# A helical minibinder against the loops of a DUF1579 protein

The starting design is a 66-residue minibinder whose second and third helices rest against a DUF1579 domain-containing protein from Actinomycetes.

Target sequence: MDDELRRLDRLTGTWKVTGGVTGTTTYEWLDGGHFLVQRGVLDHDGHRVSMTEIIGRDHPFGEEPGTEIKARAYDADGNTLDYVYELDGDTLTIWGGFKGSPGYFRGTFDATGDRLTGDWVYPGGGYHAEMERIA

Starting binder sequence: MTLEELQAQVEENLKELKRLAEEKGDEESGQHYEYYRRNAKMFENHPEKAKGFVDSMEDTIERLKQ

Backbone model:
Amino acid sequence: MDDELRRLDRLTGTWKVTGGVTGTTTYEWLDGGHFLVQRGVLDHDGHRVSMTEIIGRDHPFGEEPGTEIKARAYDADGNTLDYVYELDGDTLTIWGGFKGSPGYFRGTFDATGDRLTGDWVYPGGGYHAEMERIA
Amino acid sequence: MTLEELQAQVEENLKELKRLAEEKGDEESGQHYEYYRRNAKMFENHPEKAKGFVDSMEDTIERLKQ
């Protein structure tokens, strides 16, 4: 199957996150296999926040599903944050808000598939991030 | 530039981005305006980050005018 959403199965499992953000995150499919769920506890600049993110294509009832892989994160501070996911070969891009956004993550899975290394890039800053599968 | 000068430039660039979004009426211009509007507060007290933010805005403004 060459479905981009299904290829995000590479993310499933539990990961230790290091670099500019530290913590642990877990990805698993919701029943039915249409939505990937990330649940994590991450520390950025000394602020520790838990979050849940639902990743998948929009499919309003009675309509055709969308083509973009969209996500919304819900964090313990009450923020709702929107993203667009793209996976091209081993390269994962997570656009902040919309495809082509000035703020995005871009990272690459290594040959094992158990390590994802990349950077969040945004105007005025950015940070390096690494994820290592621990389960 | 001083932090105050950078903050003033952010405000001027937000006005120009808003004007472009209204003039062109396309999705891309609107999305970029909203991005910079929402994120402008993140850097208002960090001069080195504010400079990068201003530069990004000006590059986007230039590109959207083409």
């Amino acid at each position: 199957m060459d479905d981009e959403l299904r290829r995000l199965d590479r993310l499933t499992g539990t990961w230790k996150v290091t670099g500019g953000v530290t913590g642990t995150t877990t990805y698993e499919w919701l029943d039915g296999g249409h939505f990937l769920v990330q649940r994590g506890v991450l520390d950025h600049d000394g602020h520790r926040v838990s979050m849940t993110e639902i990743i998948g294509r929009d499919h309003p009832f009675g309509e055709e599903p969308g083509t973009e892989i969209k996500a919304r994160a819900y964090d313990a501070d009450g923020n709702t944050l929107d993203y667009v996911y793209e996976l091209d070969g081993d390269t994962l891009t997570i656009w902040g808000g919309f495809k082509g956004s000035p703020g995005y993550f871009r990272g690459t899975f290594d040959a094992t598939g158990d390590r994802l290394t990349g950077d969040w890039v945004y105007p005025g800053g950015g940070y390096h991030a690494e994820m290592e599968r621990i389960a | 530039m001083t932090l105050e000068e950078l903050q003033a430039q952010v405000e001027e660039n937000l006005k120009e981005l808003k004007r472009l979004a209204e003039e062109k009426g396309d999705e891309e211009s609107g999305q970029h305006y909203e991005y910079y509007r929402r994120n402008a507060k993140m850097f208002e007290n960090h001069p080195e980050k504010a400079k990068g933010f201003v530069d990004s805005m000006e590059d986007t403004i230039e590109r959207l005018k083409q």

On the binder's helix 2, Q31 and H32 meet target F98, while H32, Y35 and Y36 gather around target P102. Y35 also reaches target G103 and P123, and F43 lies against target Y122 and P123. From helix 3, F53 and S56 touch that same P123, and K49 meets target G124.

All structures and outcomes here are model-based predictions, untested by experiment. Each variant is built on, and compared with, the best design so far, called the baseline. Substitutions are always in the binder.

## The surface from target F98 to P123

With Q31A, Y35N and S56V in place, the target is predicted to be engaged far worse than by the baseline. The original side chains span target F98, P102, G103 and P123, but the variant cannot be placed reliably. Losing the broad ring of Y35 is a plausible cause, though the three changes cannot be separated.

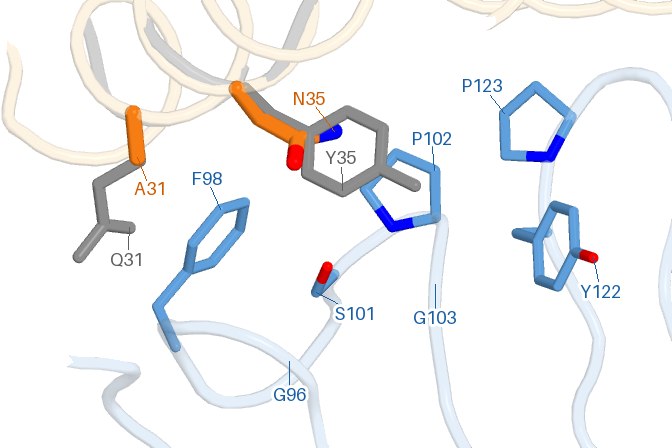
Y35N and Q31A laid onto the earlier pose near target F98, P102, G103 and P123, with old side chains gray, new ones orange and target residues blue. The close-ups each come from a single predicted structure, whose polar contacts are dashed; only those that persist from model to model count as bonds in the text.

In this model, Q31R with Y36N appears to leave the binder much worse at binding. Q31 had met target F98 and Y36 target P102, and now no dependable pose emerges. A charged group and a small amide may be poor partners for those nonpolar rings.

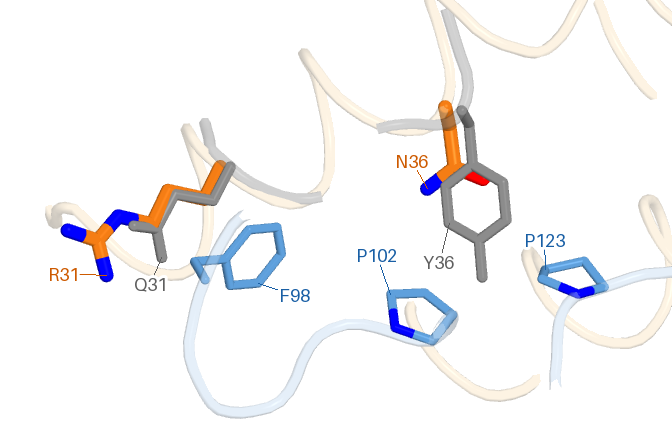
Q31R and Y36N near target F98, P102 and P123.

After F43Y and S56T, the binder is expected to roughly match the baseline in affinity. Residue 43 trades contact with target Y122 and P123 for a hydrogen bond to the P123 backbone. T56 still touches P123, while binder K49 leaves target G124. Gains and losses may cancel, and the baseline stays.

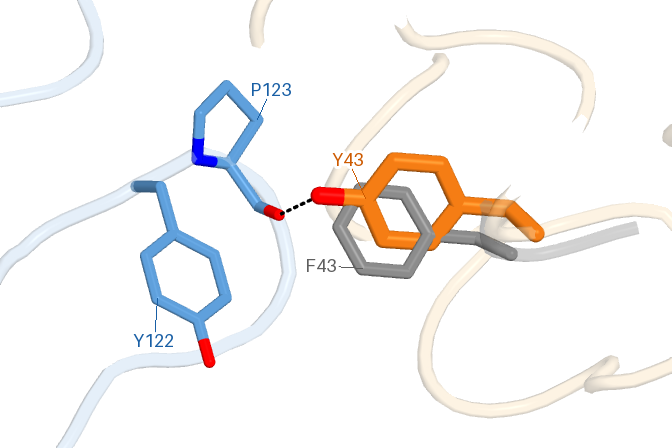
F43Y beside target Y122 and P123.

Together, Q31I and S56W probably impair binding severely, by the model's estimate. No reliable placement is found to show what replaces their contacts with target F98 and P123. Tryptophan may be too bulky for the space serine occupies, or isoleucine may suit F98 poorly.

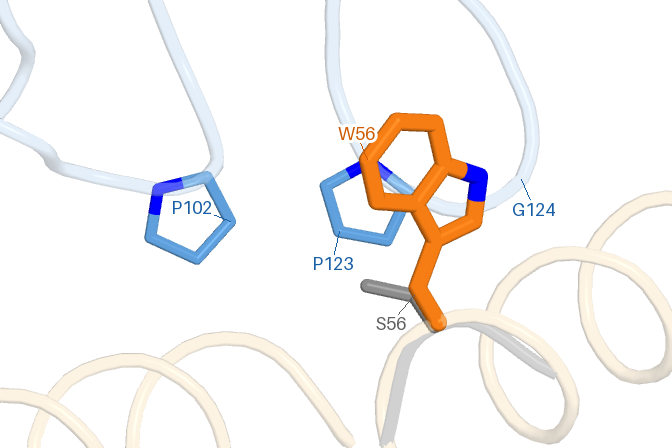
S56W laid onto the earlier pose near target P102, P123 and G124.

Following F53L and S56N, the binder is predicted to bind more weakly. N56 keeps the contact with target P123, but L53 only grazes P123 and G124. Proline rings sit well against aromatic faces, so leucine may offer a poorer surface than phenylalanine.

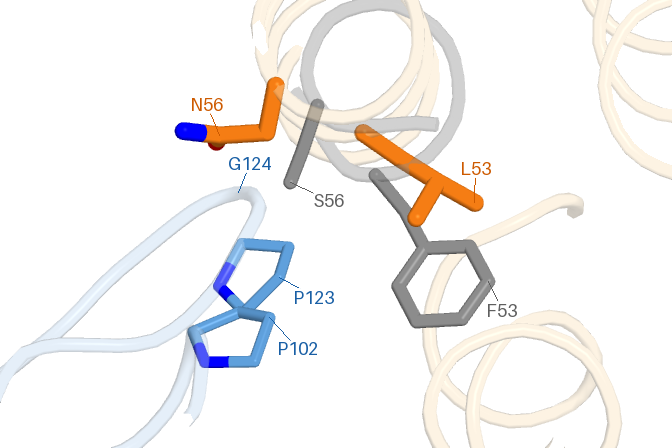
S56N and F53L near target P102, P123 and G124.

With Y35T, Y36N and S56R in place, predicted engagement falls far below the baseline's, and the pose becomes uncertain. Both tyrosines around target P102 are gone, and a long, charged side chain replaces the serine beside target P123. Any of these changes could contribute.

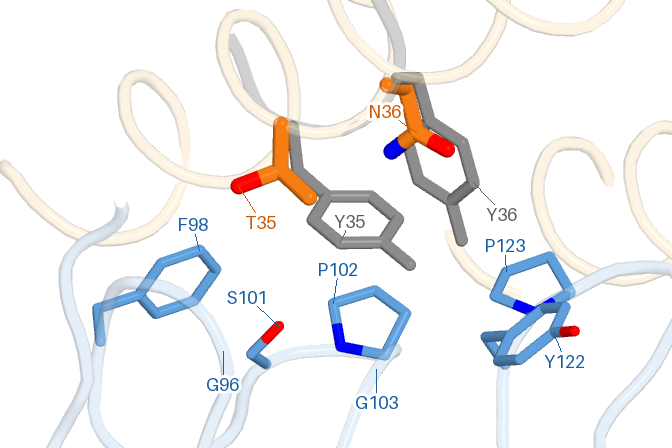
Y35T and Y36N laid onto the earlier pose near target F98, P102, G103 and P123.

## The loop at target F98–P102 and the edge at G124

In this model, the combination of E28R, H32F and R63E appears to leave the binder better at binding. F32 meets target F98 and P102 as histidine did, but with a more hydrophobic ring. Residue 28, previously without lasting contact, now brushes target K99 and G100, while residue 63 stays clear. The phenyl ring is an attractive explanation, although its effect is not isolated. All three substitutions enter the baseline.

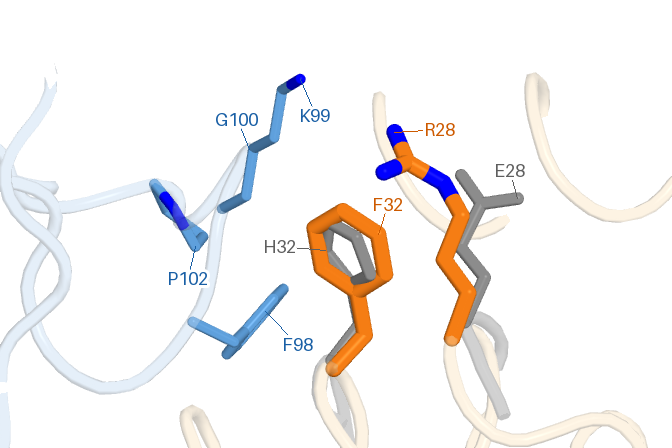
H32F and E28R beside target F98, K99, G100 and P102.

After Y36S and K49S, the binder is expected to lose much of the baseline's affinity. S36 no longer reaches target P102, and binder Y35 exchanges target P123 for F98. Residue 49 makes only glancing contact before and after, which points toward the missing tyrosine as the larger problem.

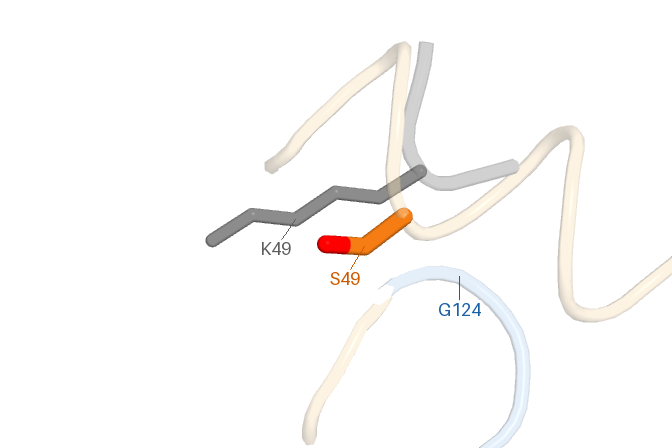
K49S near target G124.

The set Y36S, F43W and K49Y probably impairs binding greatly, as modelled. Where lysine skimmed target G124, Y49 lies against Y122, G124 and G125 and hydrogen-bonds to Y122. However, S36 loses target P102, and W43 loses a faint contact with P123. Binder Y35 gains target F98, S101 and a backbone hydrogen bond to G103, but gives up close packing with G103 and P123. The additions apparently cannot offset these losses.

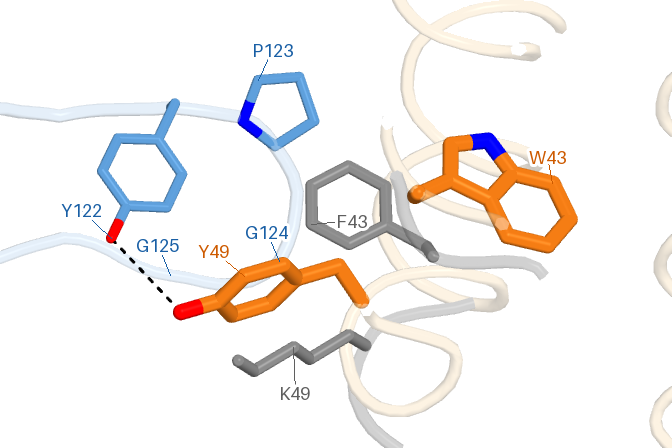
K49Y and F43W near target Y122, P123, G124 and G125.

Following A8E, K49A and A50L, the binder is predicted to bind about as strongly as before. A49 settles against target G124, which lysine only skimmed, and binder F43 gains target Y122. Positions 8 and 50 remain out of contact. The lysine's charge seems dispensable, but the baseline is unchanged.

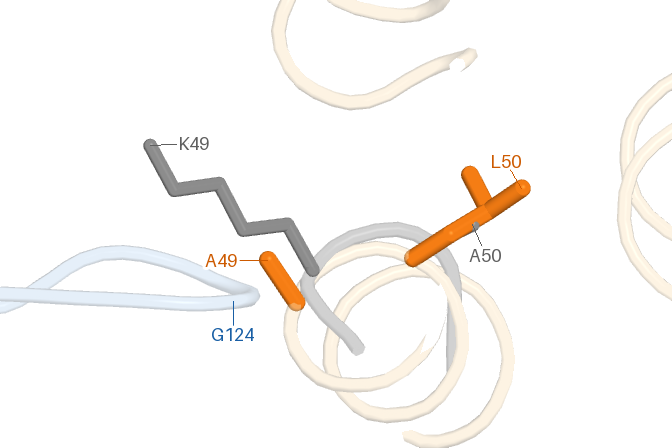
K49A and A50L near target G124.

With F32Y and S56A in place, the target is predicted to be engaged worse than by the baseline. Y32 retains target F98 and P102, A56 retains P123, and binder R28 gains a hydrogen bond to the target K99 backbone. One hydroxyl is added and another removed, but the contacts do not explain the decline.

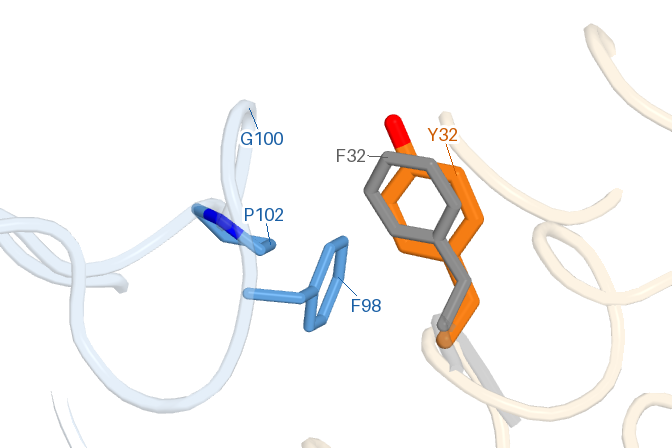
F32Y beside target F98, G100 and P102.

In this model, Y36M with K49R appears to leave the binder far worse at binding. M36 gives up target P102 and only brushes P123, although binder Y35 gains target F98. R49, like lysine, remains a marginal contact. A flexible hydrophobic chain seems an inadequate stand-in for the ring at 36.

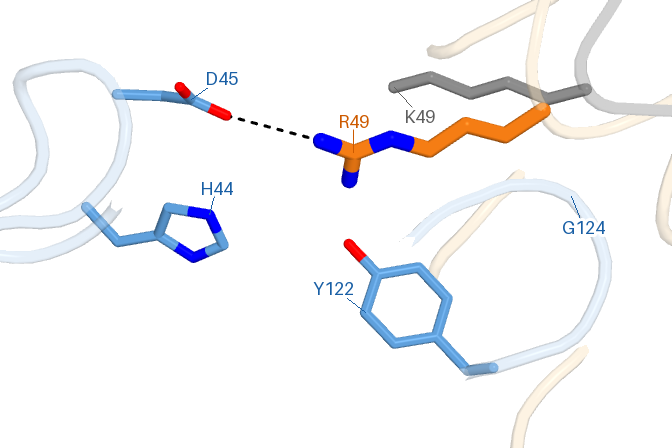
K49R near target H44, D45, Y122 and G124.

## Helix 2 and its neighbors

After N39R and A50L, the binder is expected to gain affinity over the baseline. Neither position holds a lasting target contact, before or after. Instead, binder Y35 gains target S101, and binder F43 gains target Y122 and G124, suggesting an indirect adjustment of the interface. A50L also appeared in an earlier, neutral variant, so N39R may matter, but it is never tried alone. Both are carried forward.

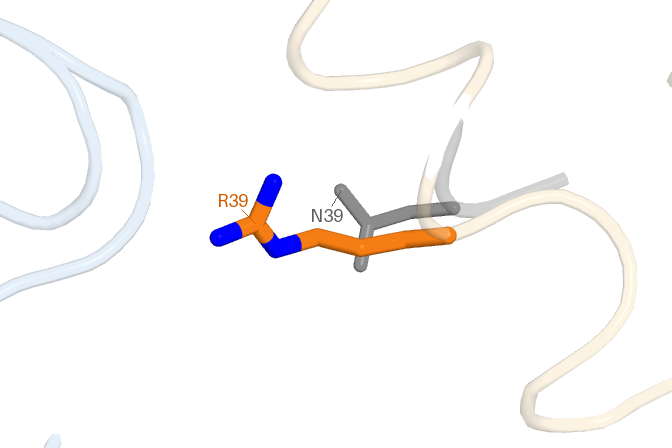
N39R, with no target residue close enough to be drawn.

R19K and Y35F together probably impair binding, according to the model. Position 19 stays away from the target. F35 keeps the tyrosine's neighbors and adds target F98 and Y122, while binder R39 and M42 also reach Y122. Yet phenylalanine cannot make the tyrosine's hydrogen bond to the target G103 backbone, which may be worth more than the wider contact.

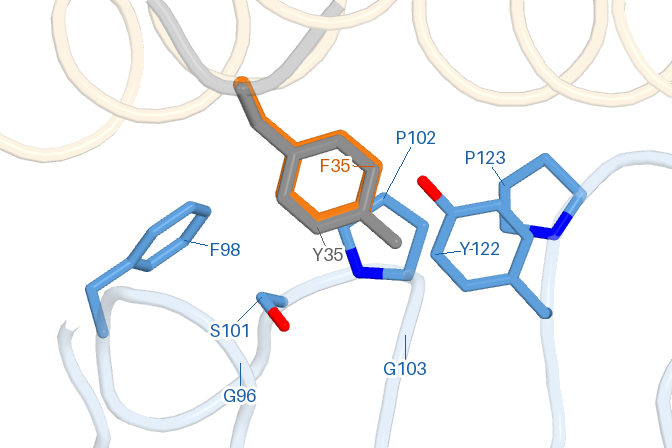
Y35F among target F98, S101, P102, G103, Y122 and P123.

Following Y35T and F53W, the binder is predicted to bind much more weakly. The pose shifts: T35 leaves the tyrosine's site and hydrogen bond for target G97 and F98, while W53 spreads from target P123 onto P102 and G103. Binder Q31, F32 and F43 lose target F98, P102 and Y122, respectively. New contacts, including a salt bridge from binder E27 to target K70, evidently do not compensate.

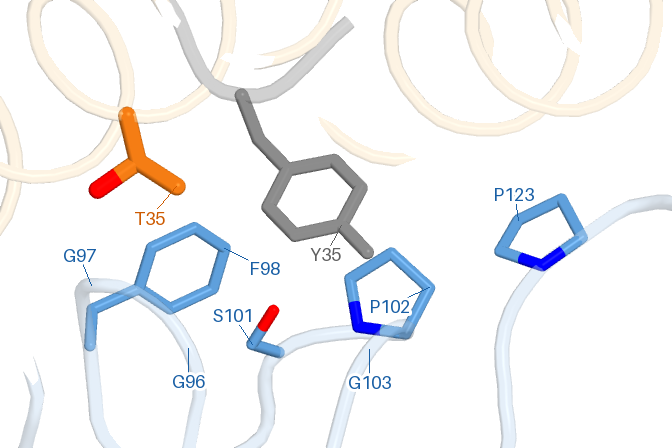
Y35T near target G97, F98, P102, G103 and P123.

With R28Y, F32Y and F43M in place, modelled engagement is far poorer than the baseline's. Y28 meets target F98, where arginine brushed K99 and G100. Y32 keeps its partners and adds a hydrogen bond to the target G100 backbone. M43, however, loses target Y122 and G124, and binder Y35 loses target S101. Releasing the Y122 end may outweigh the gains near F98.

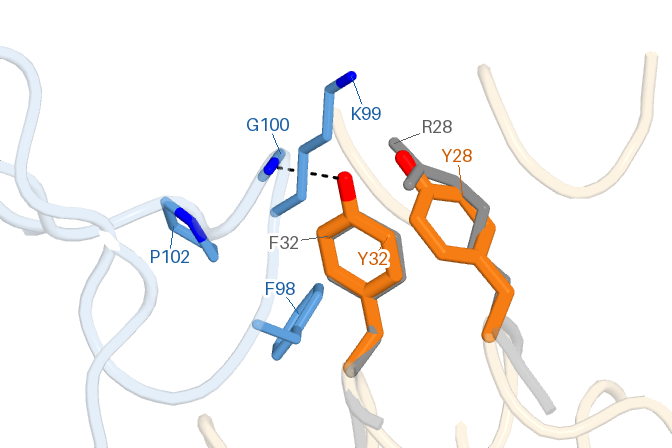
F32Y and R28Y beside target F98, K99, G100 and P102.

In this model, R28K, Y36A and F53Y appear to leave the binder much worse at binding. K28 gains target F98 and a hydrogen bond to the K99 backbone, and Y53 keeps target P123. But A36 reaches neither target proline, binder Y35 loses P123, and binder F43 loses target Y122 and G124. The ring at 36 may therefore help seat its neighbors too.

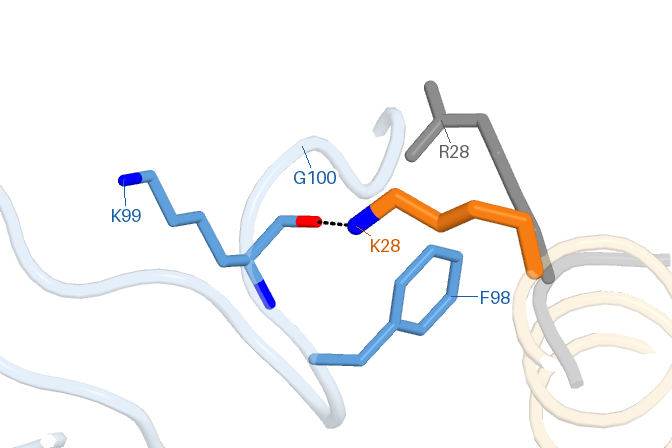
R28K beside target F98, K99 and G100.

After Q31Y, F32L and G52Y, the binder is expected to suffer a large loss of affinity, and no trustworthy pose is found. Both side chains that met target F98 are altered, and a bulky ring replaces a glycine that grazed target G124. Crowding and loss of the ring at 32 are both possible causes.

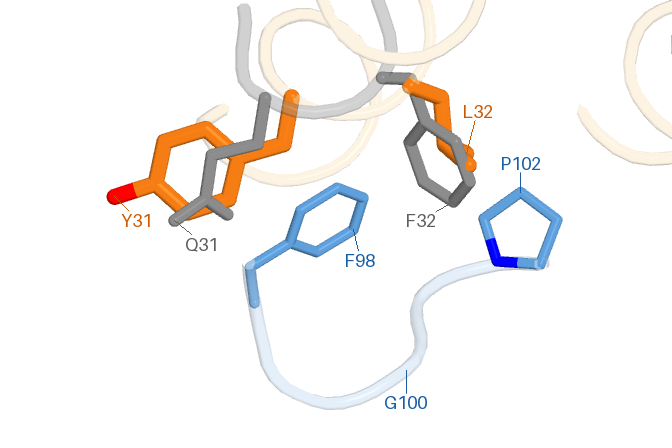
F32L and Q31Y near target F98, G100 and P102.

## The interface as a whole

The best design carries E28R, H32F, N39R, A50L and R63E. Its predicted binding is far better than the starting design's, and its interface is modelled with confidence.

Final binder sequence: MTLEELQAQVEENLKELKRLAEEKGDERSGQFYEYYRRRAKMFENHPEKLKGFVDSMEDTIEELKQ

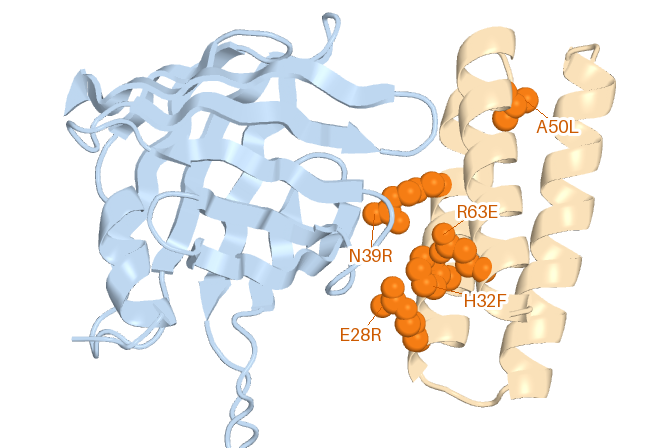
The final complex, with the target pale blue, the binder pale orange and side chains that differ from the start as orange spheres.

The predictions favor aromatic rings around the target's two loop prolines. Binder Y35 spans target S101, P102, G103 and P123 and hydrogen-bonds to the G103 backbone, while Y36 covers both prolines. Phenylalanine is favored at 32, against target F98 and P102, and at 53, against P123. Position 43 suits phenylalanine against target Y122 and G124, with tyrosine tolerated in an earlier baseline.

Around these rings, the predictions favor glutamine at 31 beside target F98 and a small hydroxyl-bearing residue at 56 beside P123. Position 49, at target G124, accepts lysine or alanine. Binder R38 adds a hydrogen bond to the target T80 backbone, though its importance is untested.

Because substitutions come in groups, these preferences remain inferences. The clearest things to avoid are replacing Y35 or Y36, changing Q31, and adding bulk at 56. Extra contacts at the margins do not appear to repay the loss of a ring against the prolines.